Nanobody mutants against a Nocardia RelE family toxin

The target is a type II toxin-antitoxin system RelE family toxin from Nocardia: MKYRFEWDPAARRELRAIALADARRILLAITALGEDPYAPELDVRKLTGADELYRLLVGRFRVIYRVDNGILVILVVAVGWRRDIYRGL

The starting nanobody, numbered sequentially along its chain: EVQLVESGGGLVQTGDSLRLSCAASGSVDIGFYVAWFRQAPGKQRELVARVIGSGSPEYADFAKVRFTISRDTAKQTVYLQMSSLRPEDTAVYYCAVYQGARTYWGQGTQVTVSS

Co-folded model of the target and the binder:
Amino acid sequence: MKYRFEWDPAARRELRAIALADARRILLAITALGEDPYAPELDVRKLTGADELYRLLVGRFRVIYRVDNGILVILVVAVGWRRDIYRGL
Amino acid sequence: EVQLVESGGGLVQTGDSLRLSCAASGSVDIGFYVAWFRQAPGKQRELVARVIGSGSPEYADFAKVRFTISRDTAKQTVYLQMSSLRPEDTAVYYCAVYQGARTYWGQGTQVTVSS
């Protein structure tokens, strides 16, 4: 594992609120970031206008994270449903 | 409205020490990712020191021996202890807090080091 992970407290709370089976699937997908967060086979996109923020898709969930190459850390910032945009309608 | 306020800067002489403070208020939380940056006139803002989660502090090469970042979560204050100051340390010093997808910045405090 090339990168270590740090979890924003908000992201940790969000993961704990997700059903166990889904949380395990999310954690498995996140492990691949630790080898290479820029690997082309990952469902990853850099977020526009945001300093070093990236998005990883895992089924109906998304993971928002930062990459710090100076100390080889991936900072998980948020985990949430892709459907969050429908709740305000 | 202002969520981070730096203080403790001033005019000092080469070799002096200073302690900078960054007071956080309101919804800003210093418990996860805090940093100090500096910007000299006409130069890009550069990292001085940071702490992420449970990790050890990281310092820029110019700061590794002379500067110490710390935080007091009870007081919601981030510190930068600076020693053996040099004229090239002259800059506006900013604290930053990364919380979720947001970055909070202070207004900055001027440090001027005379020879």

All structures and binding effects here are computed estimates that experiments would have to confirm.

Q: How would p.Ile52Asn change the interaction with the target?

A: It is predicted to weaken it. Binder Ile52, in CDR2, rests against target Glu6. The mutant cannot be placed reliably, so its contacts are unknown, but a small polar amide may be a poor substitute for that nonpolar surface. The starting sequence remains the working design.

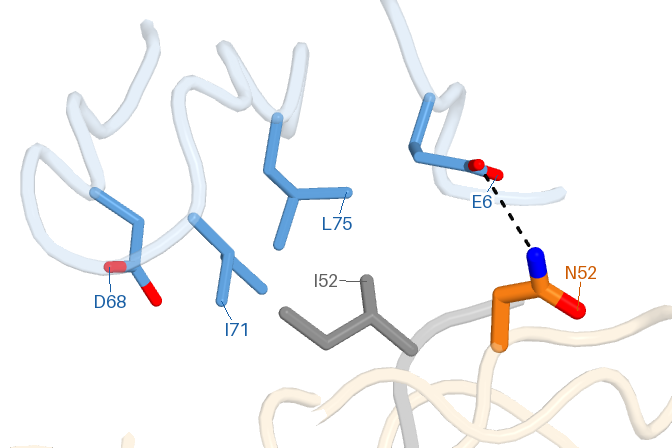
Close-up of p.Ile52Asn near target Glu6, Asp68, Ile71 and Leu75, with the old side chain gray, the new one orange and target residues blue. Dashes in these pictures mark polar contacts in a single prediction; the description keeps to bonds found in a majority of the models.

Q: Does p.Phe32Leu reduce the binder's affinity for the target?

A: Yes, predicted affinity falls, and the change is dropped. Binder Phe32, in CDR1, lies against target Trp7, Asp8, Pro9 and Leu75. Leucine is also hydrophobic, but may fit this patch less well; no dependable model shows how it sits.

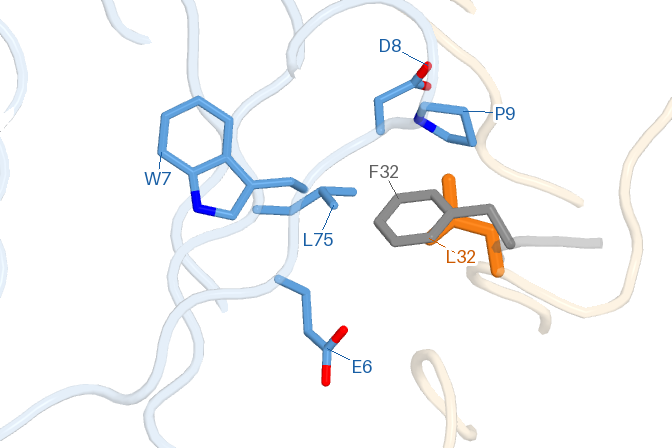
The p.Phe32Leu change beside target Trp7, Asp8, Pro9 and Leu75.

Q: Does the p.Gly53Arg mutant hold on to the target more tightly?

A: Seemingly not; its predicted grip stays similar. Binder Gly53, in CDR2, only grazes target Glu6. Arginine could in principle pair with that acid, but the mutant's placement is too uncertain to tell. Glycine stays.

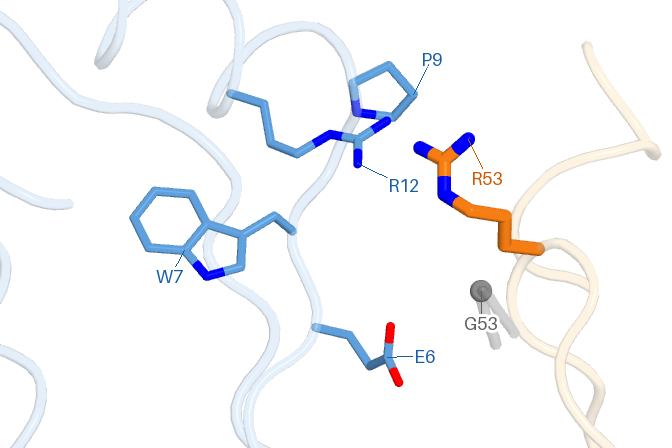
The p.Gly53Arg change with target Glu6, Trp7, Pro9 and Arg12.

Q: Is p.Ile52Phe expected to be affinity-enhancing or affinity-reducing?

A: It is expected to be reducing. Phenylalanine replaces the isoleucine next to target Glu6 with a larger, flat ring, and no trustworthy pose emerges. Hydrophobicity alone appears insufficient here, so Ile52 stays.

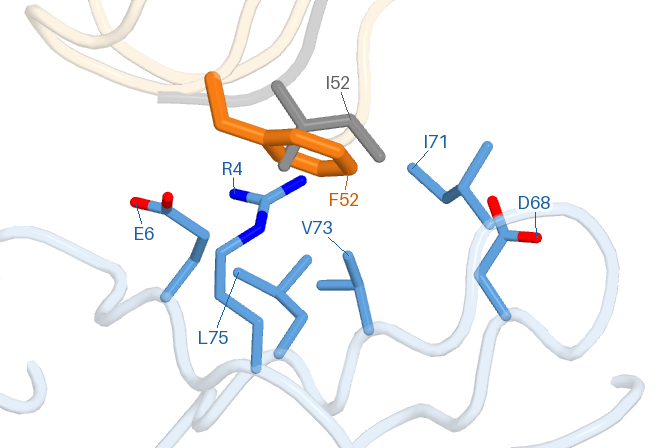
The p.Ile52Phe change among target Glu6, Asp68, Ile71, Val73 and Leu75.

Q: How would p.Ser54Thr change the interaction with the target?

A: By prediction, it likely wouldn't. Binder Ser54, in CDR2, merely brushes target Glu6, so an extra methyl group may matter little, though the mutant's pose is unresolved. The working design keeps serine.

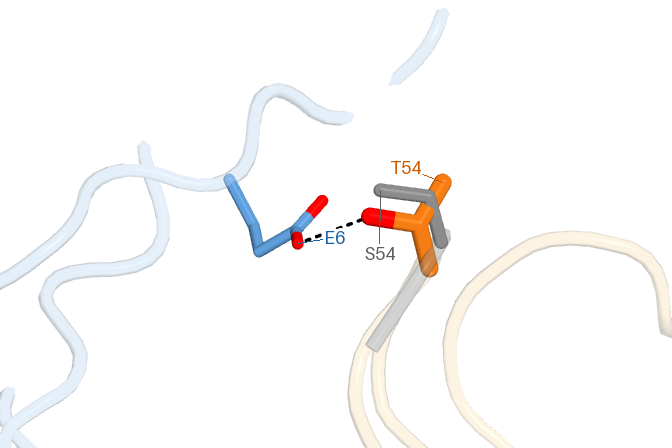
The p.Ser54Thr change next to target Glu6.

Q: Does p.Gly100Arg reduce the binder's affinity for the target?

A: No, predicted affinity rises. Binder Gly100, in CDR3, offers only a backbone hydrogen bond to target Asp8. Arginine keeps that bond, lies against target Ala10, forms a salt bridge with Glu14 and hydrogen-bonds to the backbone of Val77 and Gly88. Its reach and positive tip probably outweigh the lost contact between binder Tyr98 and target Arg66. This mutant becomes the working design.

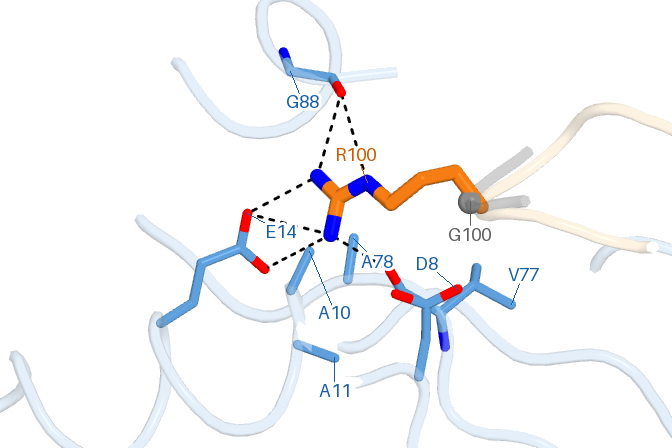
The p.Gly100Arg change with target Asp8, Ala10, Glu14, Val77 and Gly88.

Q: Does the mutant combining p.Phe32Ile and p.Gly55Asn hold on more tightly?

A: Seemingly yes, according to the prediction. Binder Ile32 keeps target Pro9 and Leu75 but gives up phenylalanine's contacts with Glu6, Trp7 and Asp8. In CDR2, where Gly55 hardly reaches target Arg4 and Glu6, Asn55 hydrogen-bonds to both and touches Ile71. An amide can donate and accept hydrogen bonds, which suits this oppositely charged pair.

Binder Tyr33 also gains target Arg66 and binder Ile52 gains target Asp68, while binder Arg50 leaves target Ile71 and binder Ala101 loses a backbone bond to target Arg66. Neither change can be credited alone, and both enter the working design.

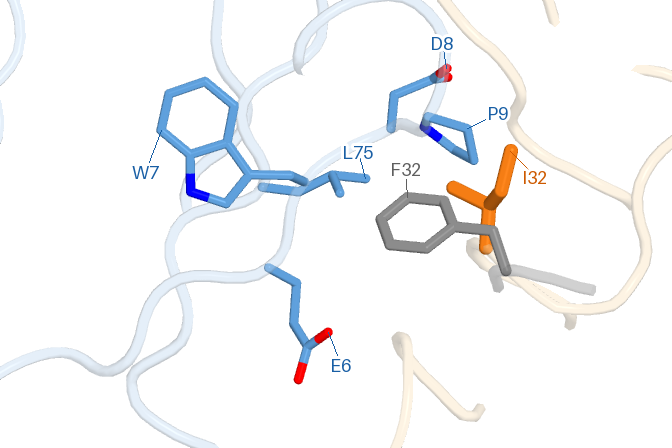
The p.Phe32Ile change beside target Glu6, Trp7, Asp8, Pro9 and Leu75.

Q: In this working design, is p.Ile52Asn expected to enhance or reduce affinity?

A: It is expected to reduce it greatly. Binder Ile52 now touches target Glu6, Asp68 and Ile71, so there may be more packing to lose than before. The mutant has no reliable pose and is discarded.

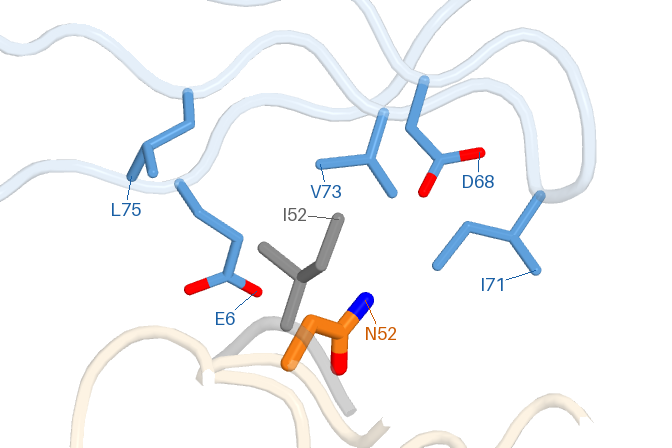
The p.Ile52Asn mutant laid onto the earlier design's pose, near target Glu6, Asp68 and Ile71.

Q: How would p.Ala101Ile change the interaction with the target?

A: It is predicted to strengthen it substantially. In CDR3, binder Ala101 touches target Leu89, whereas isoleucine settles against Leu53 on a target strand. Binder Ile52 also picks up target Val73. The larger branched side chain plausibly covers more hydrophobic surface, and it joins the working design.

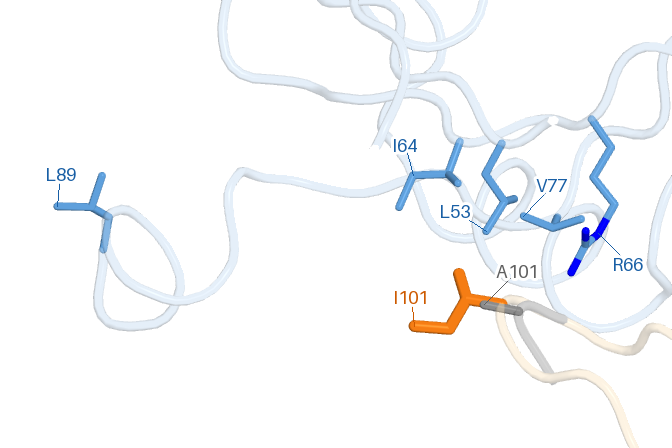
The p.Ala101Ile change with target Leu53, Ile64, Arg66, Val77 and Leu89.

Q: Does p.Glu58Asp reduce the binder's affinity for the target?

A: No, predicted affinity is steady. Binder Glu58, in CDR2, touches target Gly70 and Ile71 and sits near the like-charged Asp68. The shorter aspartate loses Gly70 but stays close to that acid, so any repulsion probably persists. Glu58 is retained.

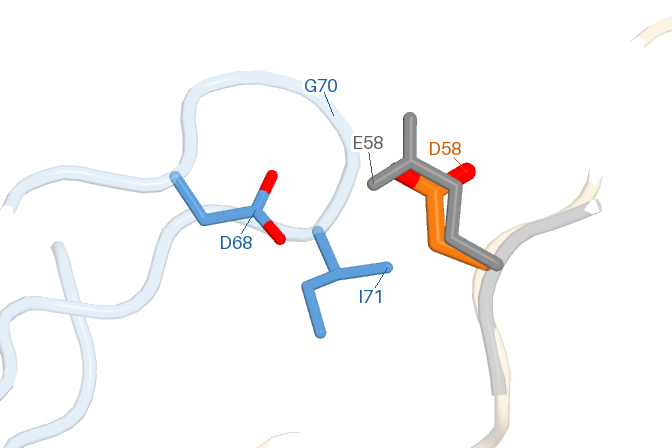
The p.Glu58Asp change near target Asp68, Gly70 and Ile71.

Q: Does the mutant combining p.Tyr98Asp and p.Ile101Val hold on more tightly?

A: Seemingly not; its predicted grip loosens sharply. In CDR3, binder Tyr98 leans on target Arg66, and aspartate keeps that contact while adding a salt bridge. Binder Val101 keeps target Leu53 and adds Ile64 and Leu89, and binder Thr103 hydrogen-bonds to target Arg66.

However, binder Arg100 loses its packing on target Asp8 and its backbone bonds to Asp8 and Arg66. The smaller side chains may let the loop slip, though the blame cannot be divided. Neither change is kept.

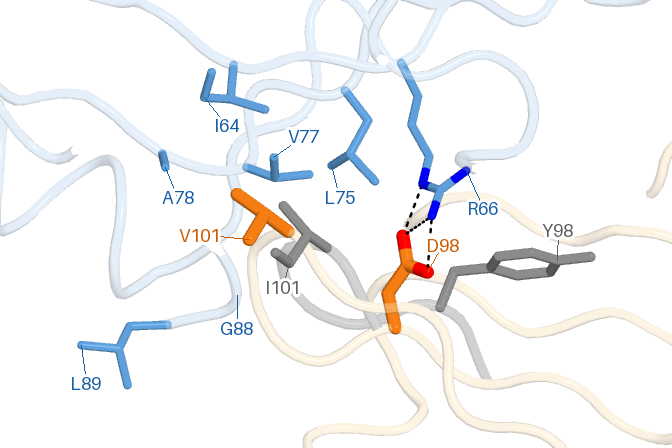
The p.Tyr98Asp and p.Ile101Val changes with target Ile64, Arg66 and Leu89.

Q: Is p.Glu58Asp together with p.Arg100Asn expected to enhance or reduce affinity?

A: The pair is expected to reduce it greatly, and is rejected. No credible pose is available, but p.Glu58Asp alone is roughly neutral, which points to position 100. Asparagine is uncharged and probably too short to replace arginine's links to target Glu14 and Val77.

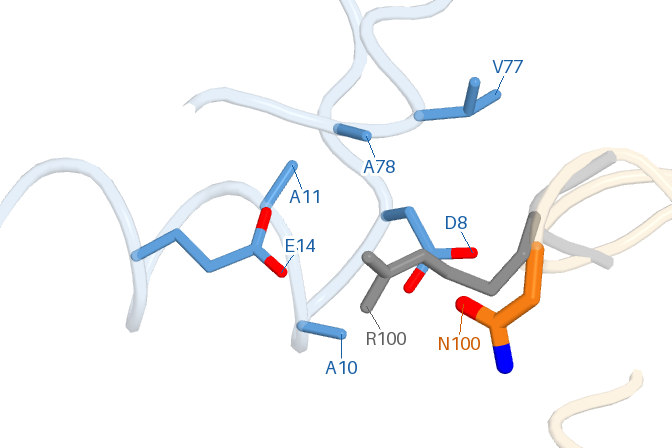
The mutant carrying p.Arg100Asn laid onto the earlier design's pose, with target Asp8, Ala10, Glu14 and Val77.

Q: How would p.Arg100Phe change the interaction with the target?

A: It is predicted to weaken it severely. Phenylalanine supplies bulk, but its ring can neither form a salt bridge with target Glu14 nor hydrogen-bond to the Val77 backbone. That is the likely cause, although the mutant cannot be positioned with confidence. Arg100 stays.

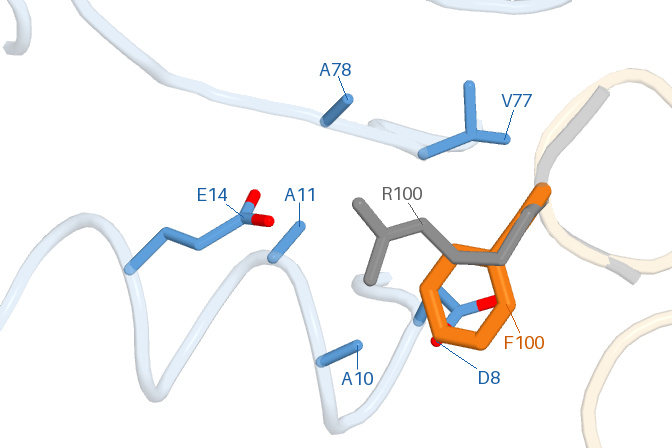
The p.Arg100Phe mutant laid onto the earlier design's pose, with target Asp8, Ala10, Glu14 and Val77.

Q: Does p.Tyr33Phe together with p.Ile52Leu reduce the binder's affinity?

A: Yes, predicted affinity decreases. In CDR1, binder Phe33 keeps tyrosine's contacts with target Arg66 and Leu75. Binder Leu52 keeps target Glu6, Val73 and Leu75 but loses Asp68. Either the altered branching or the missing hydroxyl could be responsible, and both changes are dropped.

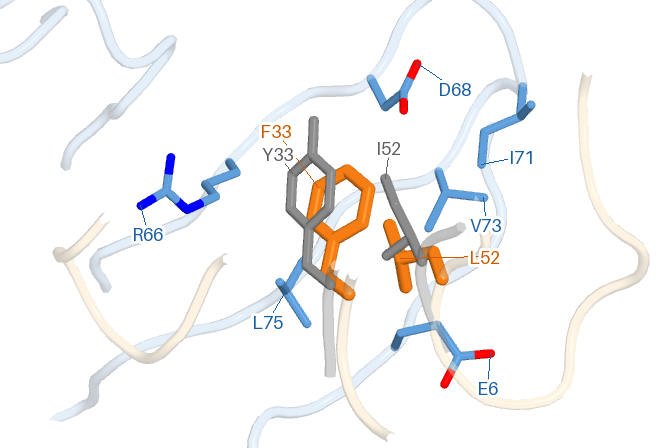
The p.Tyr33Phe and p.Ile52Leu changes among target Glu6, Arg66, Asp68, Val73 and Leu75.

Q: With Ile101 in place, does the p.Ile52Asn mutant hold on more tightly?

A: Seemingly not; its predicted grip is far looser. Binder Asn52 touches and hydrogen-bonds to target Glu6 but abandons Asp68, Val73 and Leu75, and the whole binder shifts. Binder Glu58 gains a salt bridge with target Arg4, and binder Leu47 and Arg50 meet target Ile71.

Meanwhile binder Ile32 leaves target Leu75, binder Tyr33 leaves target Arg66, and binder Asn55 loses its bond to target Arg4. Isoleucine's packing appears to steady its neighbors, and it stays.

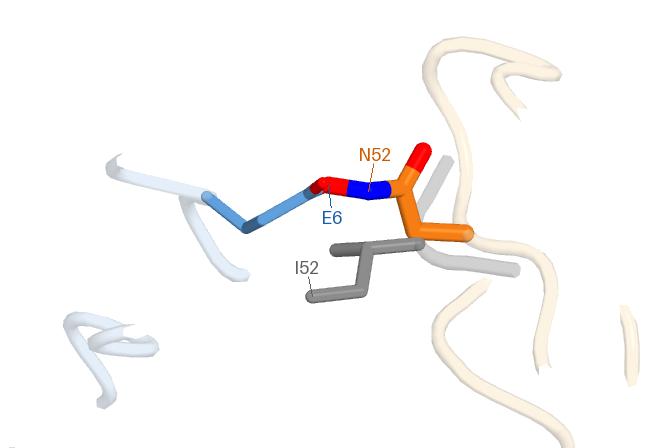
The p.Ile52Asn change near target Glu6, with the old binder laid onto the new pose.

Q: Is p.Arg100Lys expected to be affinity-enhancing or affinity-reducing?

A: It is expected to be reducing. Lysine keeps the backbone bond to target Asp8 and the contact with Ala10, but loses the Glu14 salt bridge and the bonds to Arg66 and Val77. Binder Ile101 also trades target Leu53 for Ile64. Positive charge alone seems insufficient without arginine's longer reach and broad guanidinium group, so arginine remains.

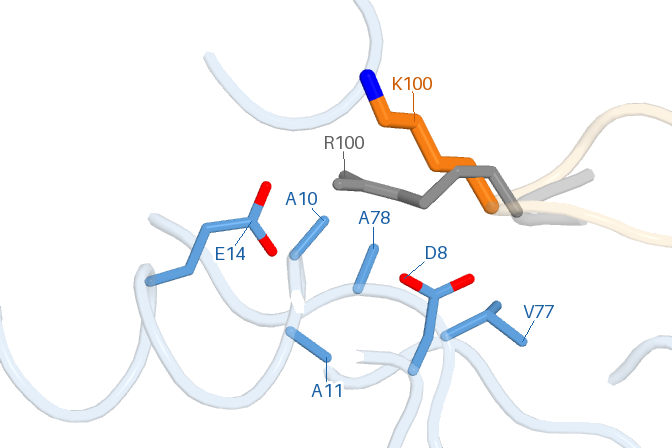
The p.Arg100Lys change with target Asp8, Ala10, Glu14 and Val77.

Q: How would p.Asn55Leu together with p.Tyr98Gly change the interaction?

A: The pair is predicted to weaken it markedly. Binder Leu55 touches target Glu6 and Val73 but cannot make asparagine's hydrogen bonds to Arg4 and Glu6. Binder Gly98 scarcely reaches target Arg66, which instead bonds to binder Arg102 and Thr103. Binder Arg100 stops packing against target Asp8, and binder Ile101 moves from target Leu53 to Ile64. Either change could drive the loss, and neither is adopted.

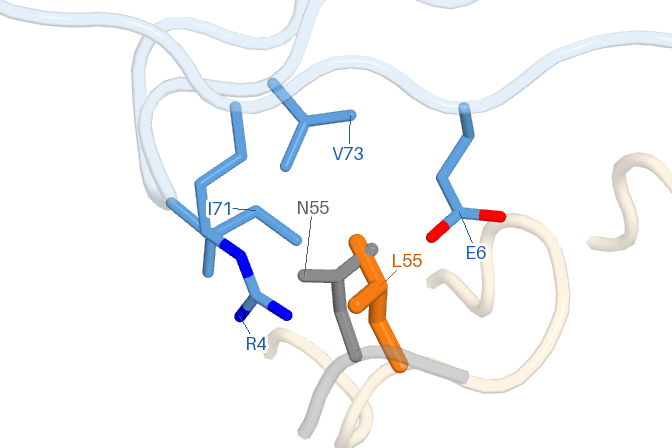
The p.Asn55Leu change with target Arg4, Glu6, Ile71 and Val73.

Q: Does p.Ile52Arg reduce the binder's affinity for the target?

A: Yes, predicted affinity drops steeply. Target Glu6 and Asp68 might seem to invite a positive charge, but binder Ile52 also covers target Val73 and Leu75. A long charged side chain probably suits that surface poorly, though no reliable pose confirms this. Isoleucine is kept.

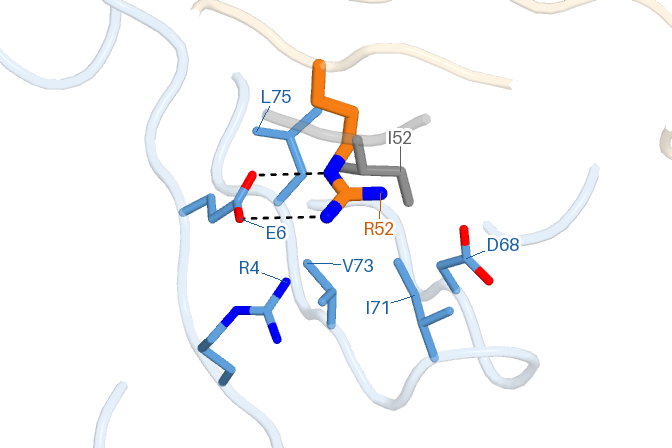
The p.Ile52Arg change among target Glu6, Asp68, Val73 and Leu75.

The best design overall carries p.Phe32Ile, p.Gly55Asn, p.Gly100Arg and p.Ala101Ile. It is predicted to bind far better than the start, with moderate confidence in its modelled interface.

Its sequence is: EVQLVESGGGLVQTGDSLRLSCAASGSVDIGIYVAWFRQAPGKQRELVARVIGSNSPEYADFAKVRFTISRDTAKQTVYLQMSSLRPEDTAVYYCAVYQRIRTYWGQGTQVTVSS

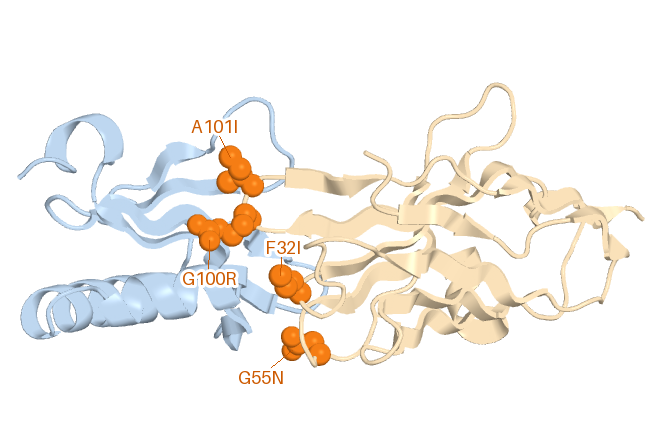
The whole final complex, with the target pale blue, the binder pale orange and side chains that differ from the start as orange spheres.

For this target, the predictions favor arginine at binder position 100, reaching target Glu14 and the Val77 backbone, and isoleucine at 101 against target Leu53. They also favor isoleucine at 52, spanning target Glu6, Asp68, Val73 and Leu75. Binder Ile32, on target Pro9 and Leu75, and binder Asn55, bonded to target Arg4 and Glu6, are supported as a pair. Binder Tyr33 and Tyr98 lie against target Arg66 and binder Arg50 pairs with target Asp68, though none is tested alone.

The changes tried at binder positions 53, 54 and 58 make little predicted difference. The predictions argue against polar, charged or aromatic replacements at 52, lysine or uncharged residues at 100, leucine at 32, and combinations that shrink Tyr98, even when a new salt bridge appears.